Improving a minibinder against an HpcH/HpaI aldolase family protein

The target is an HpcH/HpaI aldolase family protein from Micrococcales, possibly just one domain of it, and the binder has 63 residues.

Target sequence: MPLRLEPTFRDALAAADRPLIGMWLSTGTTLNAEICAGSGVDWLLIDMEHGPNTVISVQQQLQVIAAYRVPTIVRVPVNDAVIIKQVLDTGAQNLLVPMVGSAAEAQAAVAAVRYPPEGVRGVGSGLARSGRWGRVAGYVPEASETISLFVQIESADAV

Starting design: SRDDRYVIVVLNLPDGRRLALAYKADMNVRRIDVPVGDHTYRVRFERRDGVPVPRSLTDLDDQ

A model of the two together, with the target as the first chain:
Amino acid sequence: MPLRLEPTFRDALAAADRPLIGMWLSTGTTLNAEICAGSGVDWLLIDMEHGPNTVISVQQQLQVIAAYRVPTIVRVPVNDAVIIKQVLDTGAQNLLVPMVGSAAEAQAAVAAVRYPPEGVRGVGSGLARSGRWGRVAGYVPEASETISLFVQIESADAV
Amino acid sequence: SRDDRYVIVVLNLPDGRRLALAYKADMNVRRIDVPVGDHTYRVRFERRDGVPVPRSLTDLDDQ
């Protein structure tokens, strides 16, 4: 039976009639991530920008959270296509990209989460958790539908 | 803009815990009450450029 990925956090926000309550994962550990995933919150955030997280700690935390089916956002440390690709390859479906202060920077973040020809994300899903090592049918052509991208605006005139 | 905008805000509670909220930028919200542990916190919103942003946080179980 082919595996199916969870809906994105964007889907949850679109359906919500109230602000969704989240919890920041500050420790980088799987124990804390699992405790928080079972707490009844609507979403979680793994913070690579100002938290003690690496690509591997993100993947490990996502693995323990998966059993609880709580939407999880990963804040990448910078708007960079390489780190974005690596974090997506861990199976992260919801990204927050910091320090986006222009339309051009927002377009770069959009391109970083999409496979060619629509973007620049390098393809490697057969070796990565994102497509569950080939067990998610149709992952490469449909990957953008499995991803929510959020940008953090850092400029007063970024409209 | 053609794309929906979403807001993520983090509020520091008096006991050092963090309360994070996520919502659509066009949500019609003025106030929510959020239970955290043994306390209920009231978050009041104001609009800035049409977007609701938290303005105050009140612990309803304390003064």
């Amino acid at each position: 039976m082919p595996l199916r990925l969870e809906p994105t956090f964007r889907d949850a926000l679109a359906a919500a009639d109230r602000p969704l309550i989240g919890m920041w994962l500050s420790t980088g550990t799987t124990l804390n991530a699992e405790i928080c995933a079972g707490s009844g919150v609507d979403w979680l955030l793994i913070d690579m920008e100002h938290g003690p997280n690496t690509v591997i700690s993100v993947q490990q935390q996502l693995q323990v959270i998966a059993a609880y089916r709580v939407p999880t956002i990963v804040r990448v440390p910078v708007n960079d296509a390489v780190i974005i690709k690596q974090v997506l390859d861990t199976g992260a479906q919801n990204l927050l990209v910091p320090m986006v202060g222009s339309a051009a920077e927002a377009q770069a973040a959009v391109a970083a989460v999409r496979y060619p020809p629509e973007g620049v994300r390098g393809v490697g899903s057969g070796l990565a958790r994102s497509g569950r090592w080939g067990r998610v049918a149709g992952y490469v052509p449909e990957a953008s539908e499995t991803i929510s991208l959020f940008v953090q605006i850092e400029s007063a005139d970024a409209v | 803009s053609r794309d929906d905008r979403y807001v993520i805000v983090v509020l520091n509670l008096p006991d050092g815990r963090r309360l994070a909220l996520a919502y659509k930028a066009d949500m019609n919200v003025r106030r929510i009450d959020v239970p955290v542990g043994d306390h209920t916190y009231r978050v009041r919103f104001e609009r800035r450029d049409g977007v609701p942003v938290p303005r105050s946080l009140t612990d309803l179980d304390d003064q």

Every structure and outcome here is computed, and nothing has been measured.

The binder's second strand pairs with a target strand, A20 and A22 forming backbone hydrogen bonds to target G22 and L20. The same two alanines lie against the target's aromatic F9, W24 and W43, while Y6, I8 and V10 reach that surface from the first strand. Binder L21, Y23, M27, V29, I32 and V34 gather around target P19 and I21. Each mutant is built from, and compared with, the best design so far, called the reference. Changes always refer to the binder.

1. The changes are I to L at position 8, where the first strand touches target W43, and I to V at position 32, where the third strand touches target P19. Predicted binding is weaker, so the reference stays. L8 reaches target W24 as well as W43, but V32 has no lasting contact. Either the lost reach or leucine's lower preference for strands could be responsible.

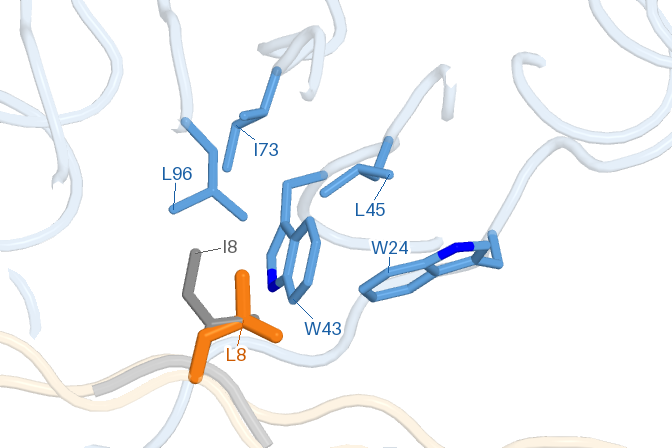
I to L at position 8 near target W24, W43 and I73, with the old side chain gray, the new one orange and target residues blue. These views use one predicted model apiece and draw its polar contacts as dashes; some don't hold up in repeat predictions, and the text doesn't count them.

2. This mutant changes Y to A at position 6, removing a ring that rests on target R10, L13 and F150. The change is predicted to stabilize the complex and enters the reference. A6 touches only F150. Since less contact does better, the tyrosine may have been crowding this edge of the interface.

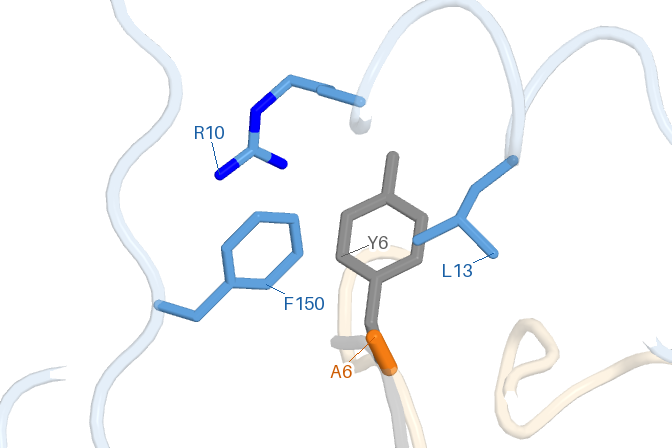
Y to A at position 6, beside target R10, L13 and F150.

3. Here L to F at position 13, a first-strand site with no steady contact, accompanies K to R at position 24, which lies against target L13. The pair is expected to help, and both carry forward. R24 keeps that contact and hydrogen-bonds to the backbone of target L13, A14 and A16, while F13 stays unengaged. The binder also shifts: its L19 meets target M23, and its R18 meets target W24, close to the like-charged R75. Arginine's several donors suit the exposed carbonyls at a helix end, a plausible source of the gain, though the two changes are not separated.

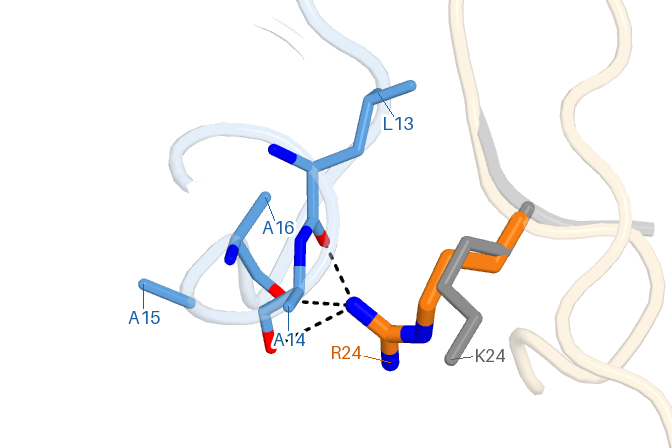
K to R at position 24, with target L13, A14, A15 and A16.

4. The changes are R to H at position 5, a loop site without steady contact, I to N at position 8 and L to Y at position 19. In the reference, I8 contacts target W43 and I153 and bonds to the E154 backbone, and L19 touches target M23. The mutant is predicted to be harmful and is dropped. H5 stays free and Y19 keeps M23, but N8 only grazes its neighbors and loses the backbone bond. A polar amide probably suits this hydrophobic site poorly.

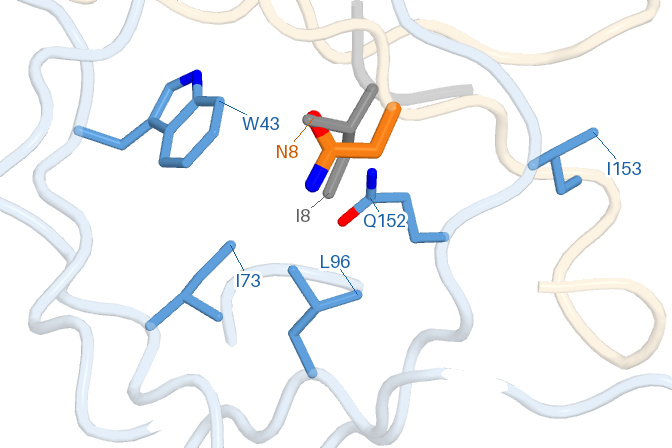
I to N at position 8, among target W43, I73, L96 and I153.

5. R to E at position 5, away from the interface, is paired with L to N at position 11, which just brushes target A156. Predicted binding is much weaker. Neither new residue holds a contact, and binder L19 leaves target M23. These small differences do not explain so large a drop, although asparagine may unsettle the first strand.

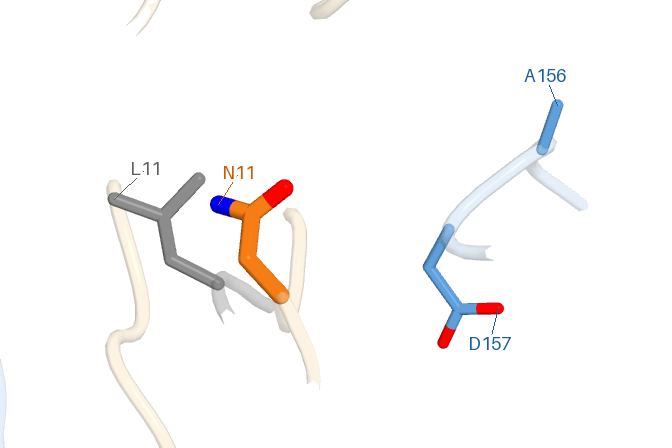
L to N at position 11, near target A156 and D157.

6. This mutant has R to F at the free position 5, I to L at position 8, beside target W43 and I153, and L to H at position 21, over target P19 and I21. It is predicted to destabilize the complex severely. No reliable binding arrangement emerges, so new contacts cannot be read. A polar histidine on a hydrophobic patch is one suspect among the three.

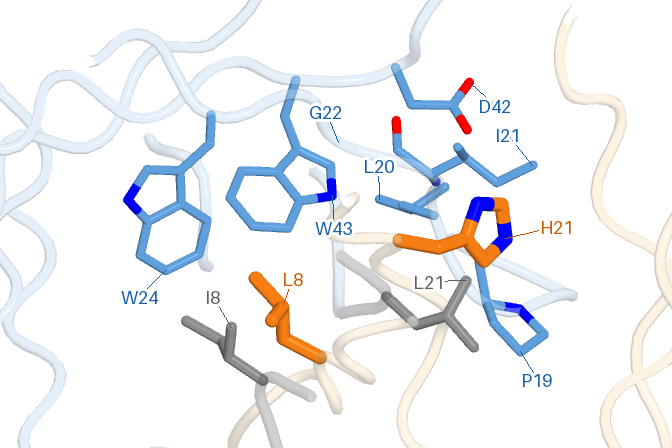
I to L at position 8 and L to H at position 21, overlaid on the earlier pose near target P19, I21 and W43.

7. The only change is L to A at position 19, the second-strand residue touching target M23. It is expected to hurt, and the reference is unchanged. A19 merely skims target G22. The lost hydrophobic contact seems to matter, at least in this background.

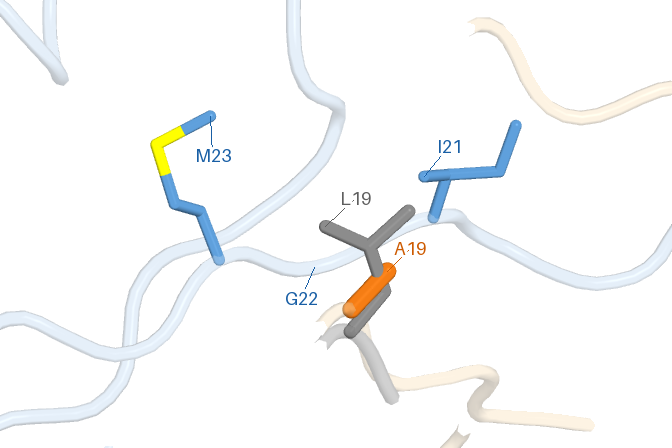
L to A at position 19, with target I21, G22 and M23.

8. Y to L at position 23 comes with F to Y at position 45. Y23 rests on target P19, which F45 hardly reaches from the fourth strand. The predicted loss in binding is large. L23 still touches P19 and Y45 makes no steady contact, but binder I32 and V34 both leave target I21. The changes may disturb how the binder's sheet covers this patch.

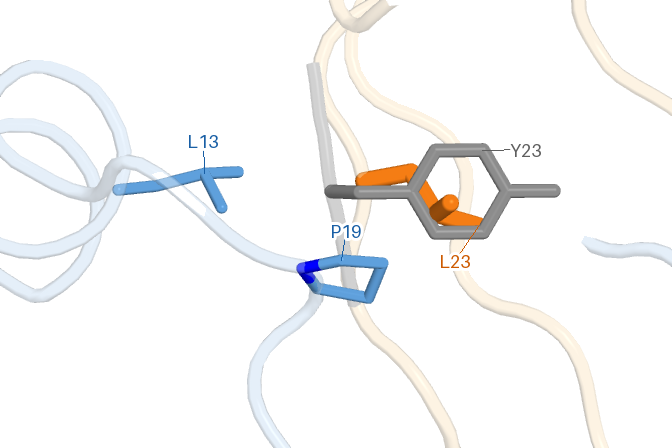
Y to L at position 23, near target L13 and P19.

9. This mutant combines L to A at position 19, I to V at position 32 and L to I at position 57. The old residues touch, respectively, target M23, target P19 and I21, and target A158. Predicted binding is stronger, and all three changes join the reference. A19 again only skims G22, V32 keeps both partners, and I57 adds target A156. Binder V10 and F13 also gain contacts with target S155 and A158. A better fit along this stretch may outweigh the cost of A19, but no single change can be credited. Notably, A19 and V32 each appeared earlier in a losing mutant.

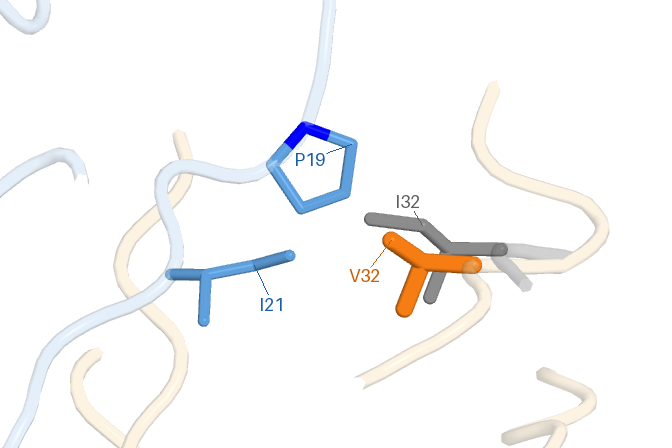
I to V at position 32, against target P19 and I21.

10. The changes are I to K at position 8, L to N at position 21 and P to I at position 54. I8 sits among target W43, F150 and I153, L21 touches target I21, and P54 touches target A156 from the fifth strand. The set is predicted to be very harmful. The binder finds no dependable placement, perhaps because a charge and an amide now occupy two hydrophobic sites.

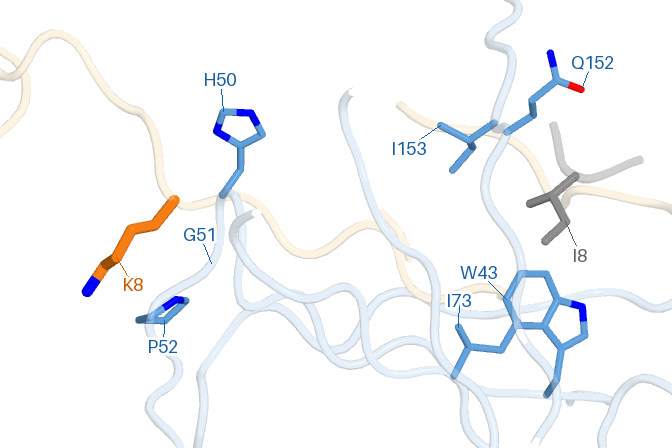
I to K at position 8, superimposed on the earlier pose near target W43, I73 and I153.

11. Two second-strand neighbors grow: L to F at position 21, on target I21, and A to V at position 22, against target F9 and W43. This is expected to hurt badly. F21 adds target P19 and V22 adds target L13, yet binder I8 loses target I153 and its bond to E154. The extra bulk may lever the first strand away.

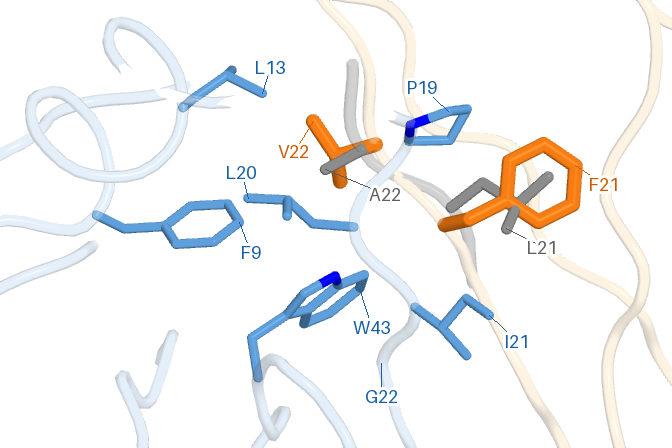
L to F at position 21 and A to V at position 22, with target F9, L13, P19, I21 and W43.

12. A to V at position 22, facing target F9 and W43, now comes with P to I at position 54, on target A156. Binding is predicted to be far weaker. I54 keeps its contact and V22 again reaches target L13, but binder I8 loses target W43 and V10 loses target S155. The repeated loosening of the first strand casts suspicion on the shared valine.

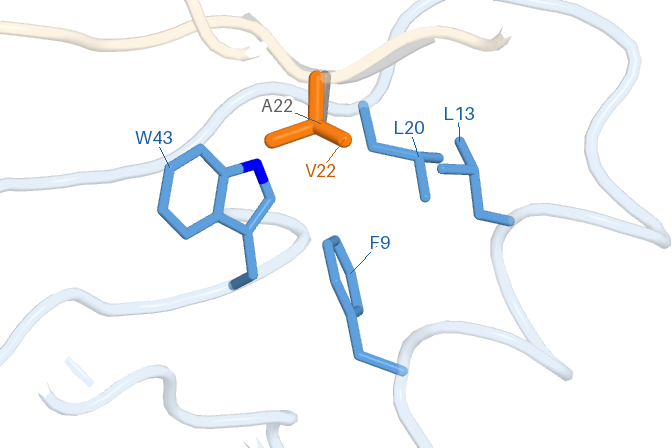
A to V at position 22, among target F9, L13, L20 and W43.

13. This mutant changes A to V at position 20, which bonds to the target G22 backbone and touches target W24 and W43. The change is predicted to be harmless but no improvement, so it is not kept. V20 retains the bond and W43, trading W24 for G22 and M23. There appears to be room for a slightly larger side chain here.

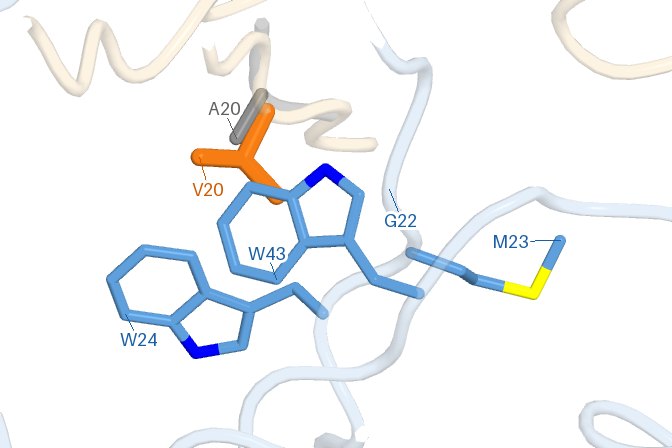
A to V at position 20, with target G22, M23, W24 and W43.

14. I to K at position 8, beside target W43, F150 and I153, joins R to L at position 24, which bonds to the backbone of target L13, A14 and A16. Together they are predicted to destabilize the complex greatly. No trustworthy pose results. Lysine brings charge to a nonpolar site and leucine cannot make arginine's hydrogen bonds, so either could be to blame.

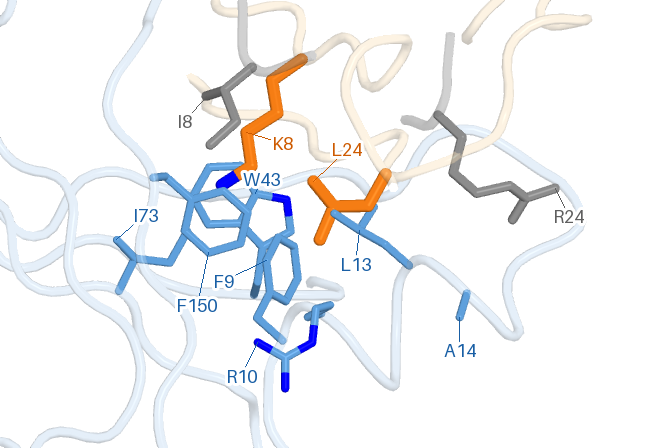
I to K at position 8 and R to L at position 24, placed on the earlier pose near target L13, A14, W43 and F150.

15. The changes are R to L at position 18, which touches target W24 near R75, and A to E at position 22, against target F9 and W43. They are expected to hurt a great deal. The binder's placement becomes uncertain. Any relief of charge repulsion is probably outweighed by burying a carboxylate among aromatic rings, or by losing arginine's contact with W24.

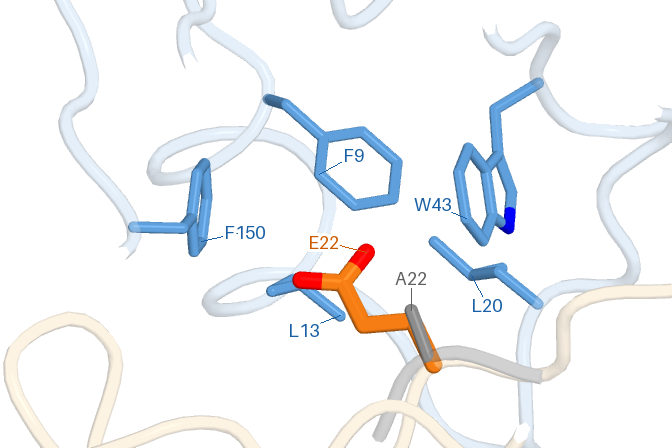
A to E at position 22, laid over the earlier pose among target F9, L13, W43 and F150.

16. This mutant has L to Y at position 11, P to L at loop position 14 and A to V at position 22. L11 grazes target A156, P14 grazes target A158 and V159, and A22 meets target F9 and W43. Predicted binding falls sharply. Y11 and L14 hold no contacts, and V22 adds target L13, while binder A6 and I8 lose target F150 and I8 also loses W43. This again suggests crowding by V22, although that change is never tested alone.

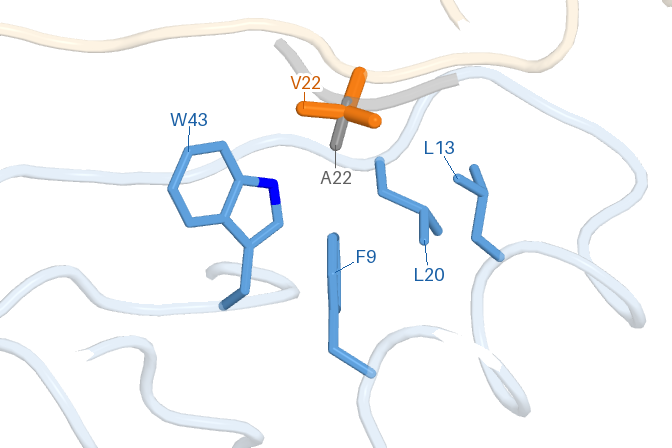
A to V at position 22, next to target F9, L13, L20 and W43.

17. N to V at position 12 is combined with A to V at position 20, beside target W24 and W43. N12 makes backbone bonds with target A156 and A158 and a further hydrogen bond to D157. The pair is predicted to be highly harmful. V20 preserves the contacts at its site, but V12 loses all of them, and binder I8 lets go of target F150, I153 and E154. Because V20 alone is neutral, losing the asparagine is the likely cause. It seems to fasten the end of the first strand.

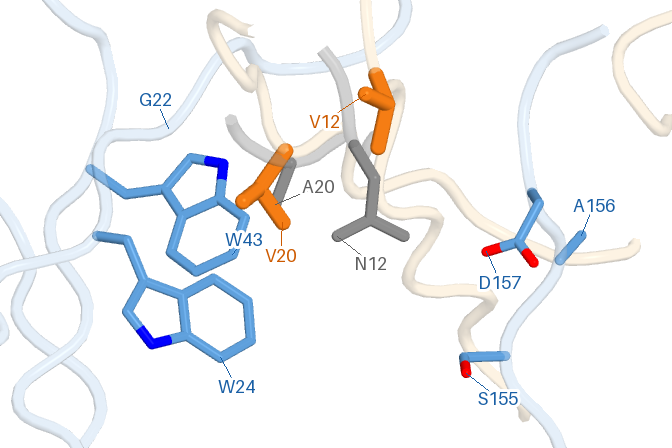
N to V at position 12 and A to V at position 20, with target W24, W43, A156 and D157.

18. The changes are A to M at position 6, on target F150, N to V at position 12, bonded to target A156, D157 and A158, and A to L at position 22, against target F9 and W43. Much weaker binding is predicted. No convincing complex forms, which fits crowding at positions 6 and 22 plus a lost polar anchor, though their shares are unknown.

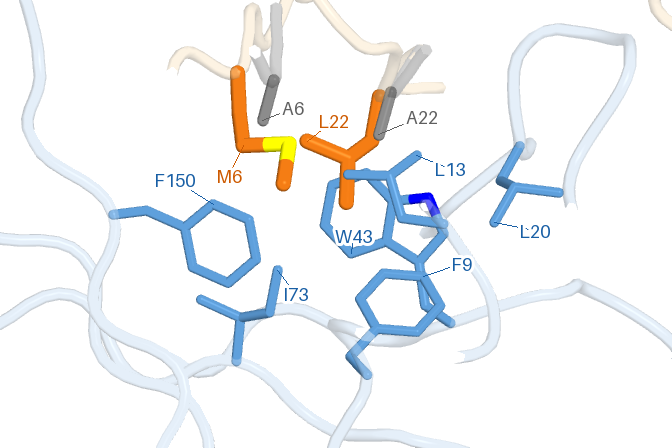
A to M at position 6 and A to L at position 22, near target F9, L13, W43 and F150.

The best design is mutant 9, which differs from the start by A6, F13, A19, R24, V32 and I57. Its interface is modelled with confidence, and its predicted binding is far stronger than that of the starting design.

Final design: SRDDRAVIVVLNFPDGRRAALAYRADMNVRRVDVPVGDHTYRVRFERRDGVPVPRSITDLDDQ

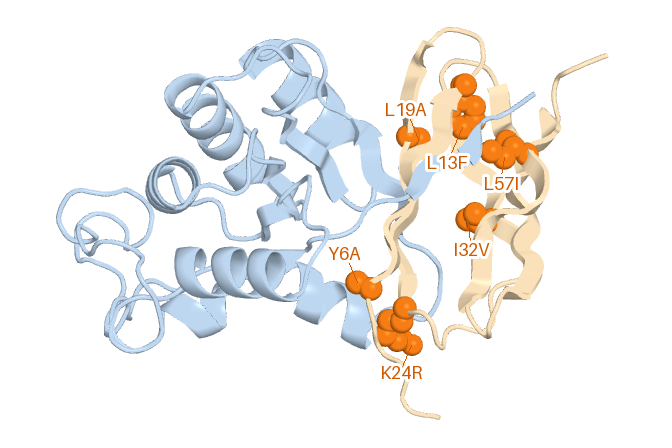
The final complex, with the target pale blue, the binder pale orange and side chains that differ from the start as orange spheres.

For this target, the predictions favor a binder that pairs backbones in two places: its second strand with target L20 and G22, and its first with target E154, A156 and A158. The aromatic surface of target F9, W24, W43 and F150 suits hydrophobic residues of restrained size, namely isoleucine at binder position 8, valine at 10, alanine at 6 and 22, and alanine or valine at 20. Binder L21, Y23, V32 and V34 cover target P19 and I21, and P54 and I57 lie against target A156. The favored polar anchors are asparagine at position 12, bonding to target D157, and arginine at 24, bonding to the backbone at the helix end.

The predictions argue against polar or charged residues at binder positions 8 and 21, anything larger than alanine at 22, and hydrophobic replacements for the two anchors. Most of these warnings come from combined changes, so they are inferences. Extra contacts at one site are not expected to help if they pull a neighboring strand off the target.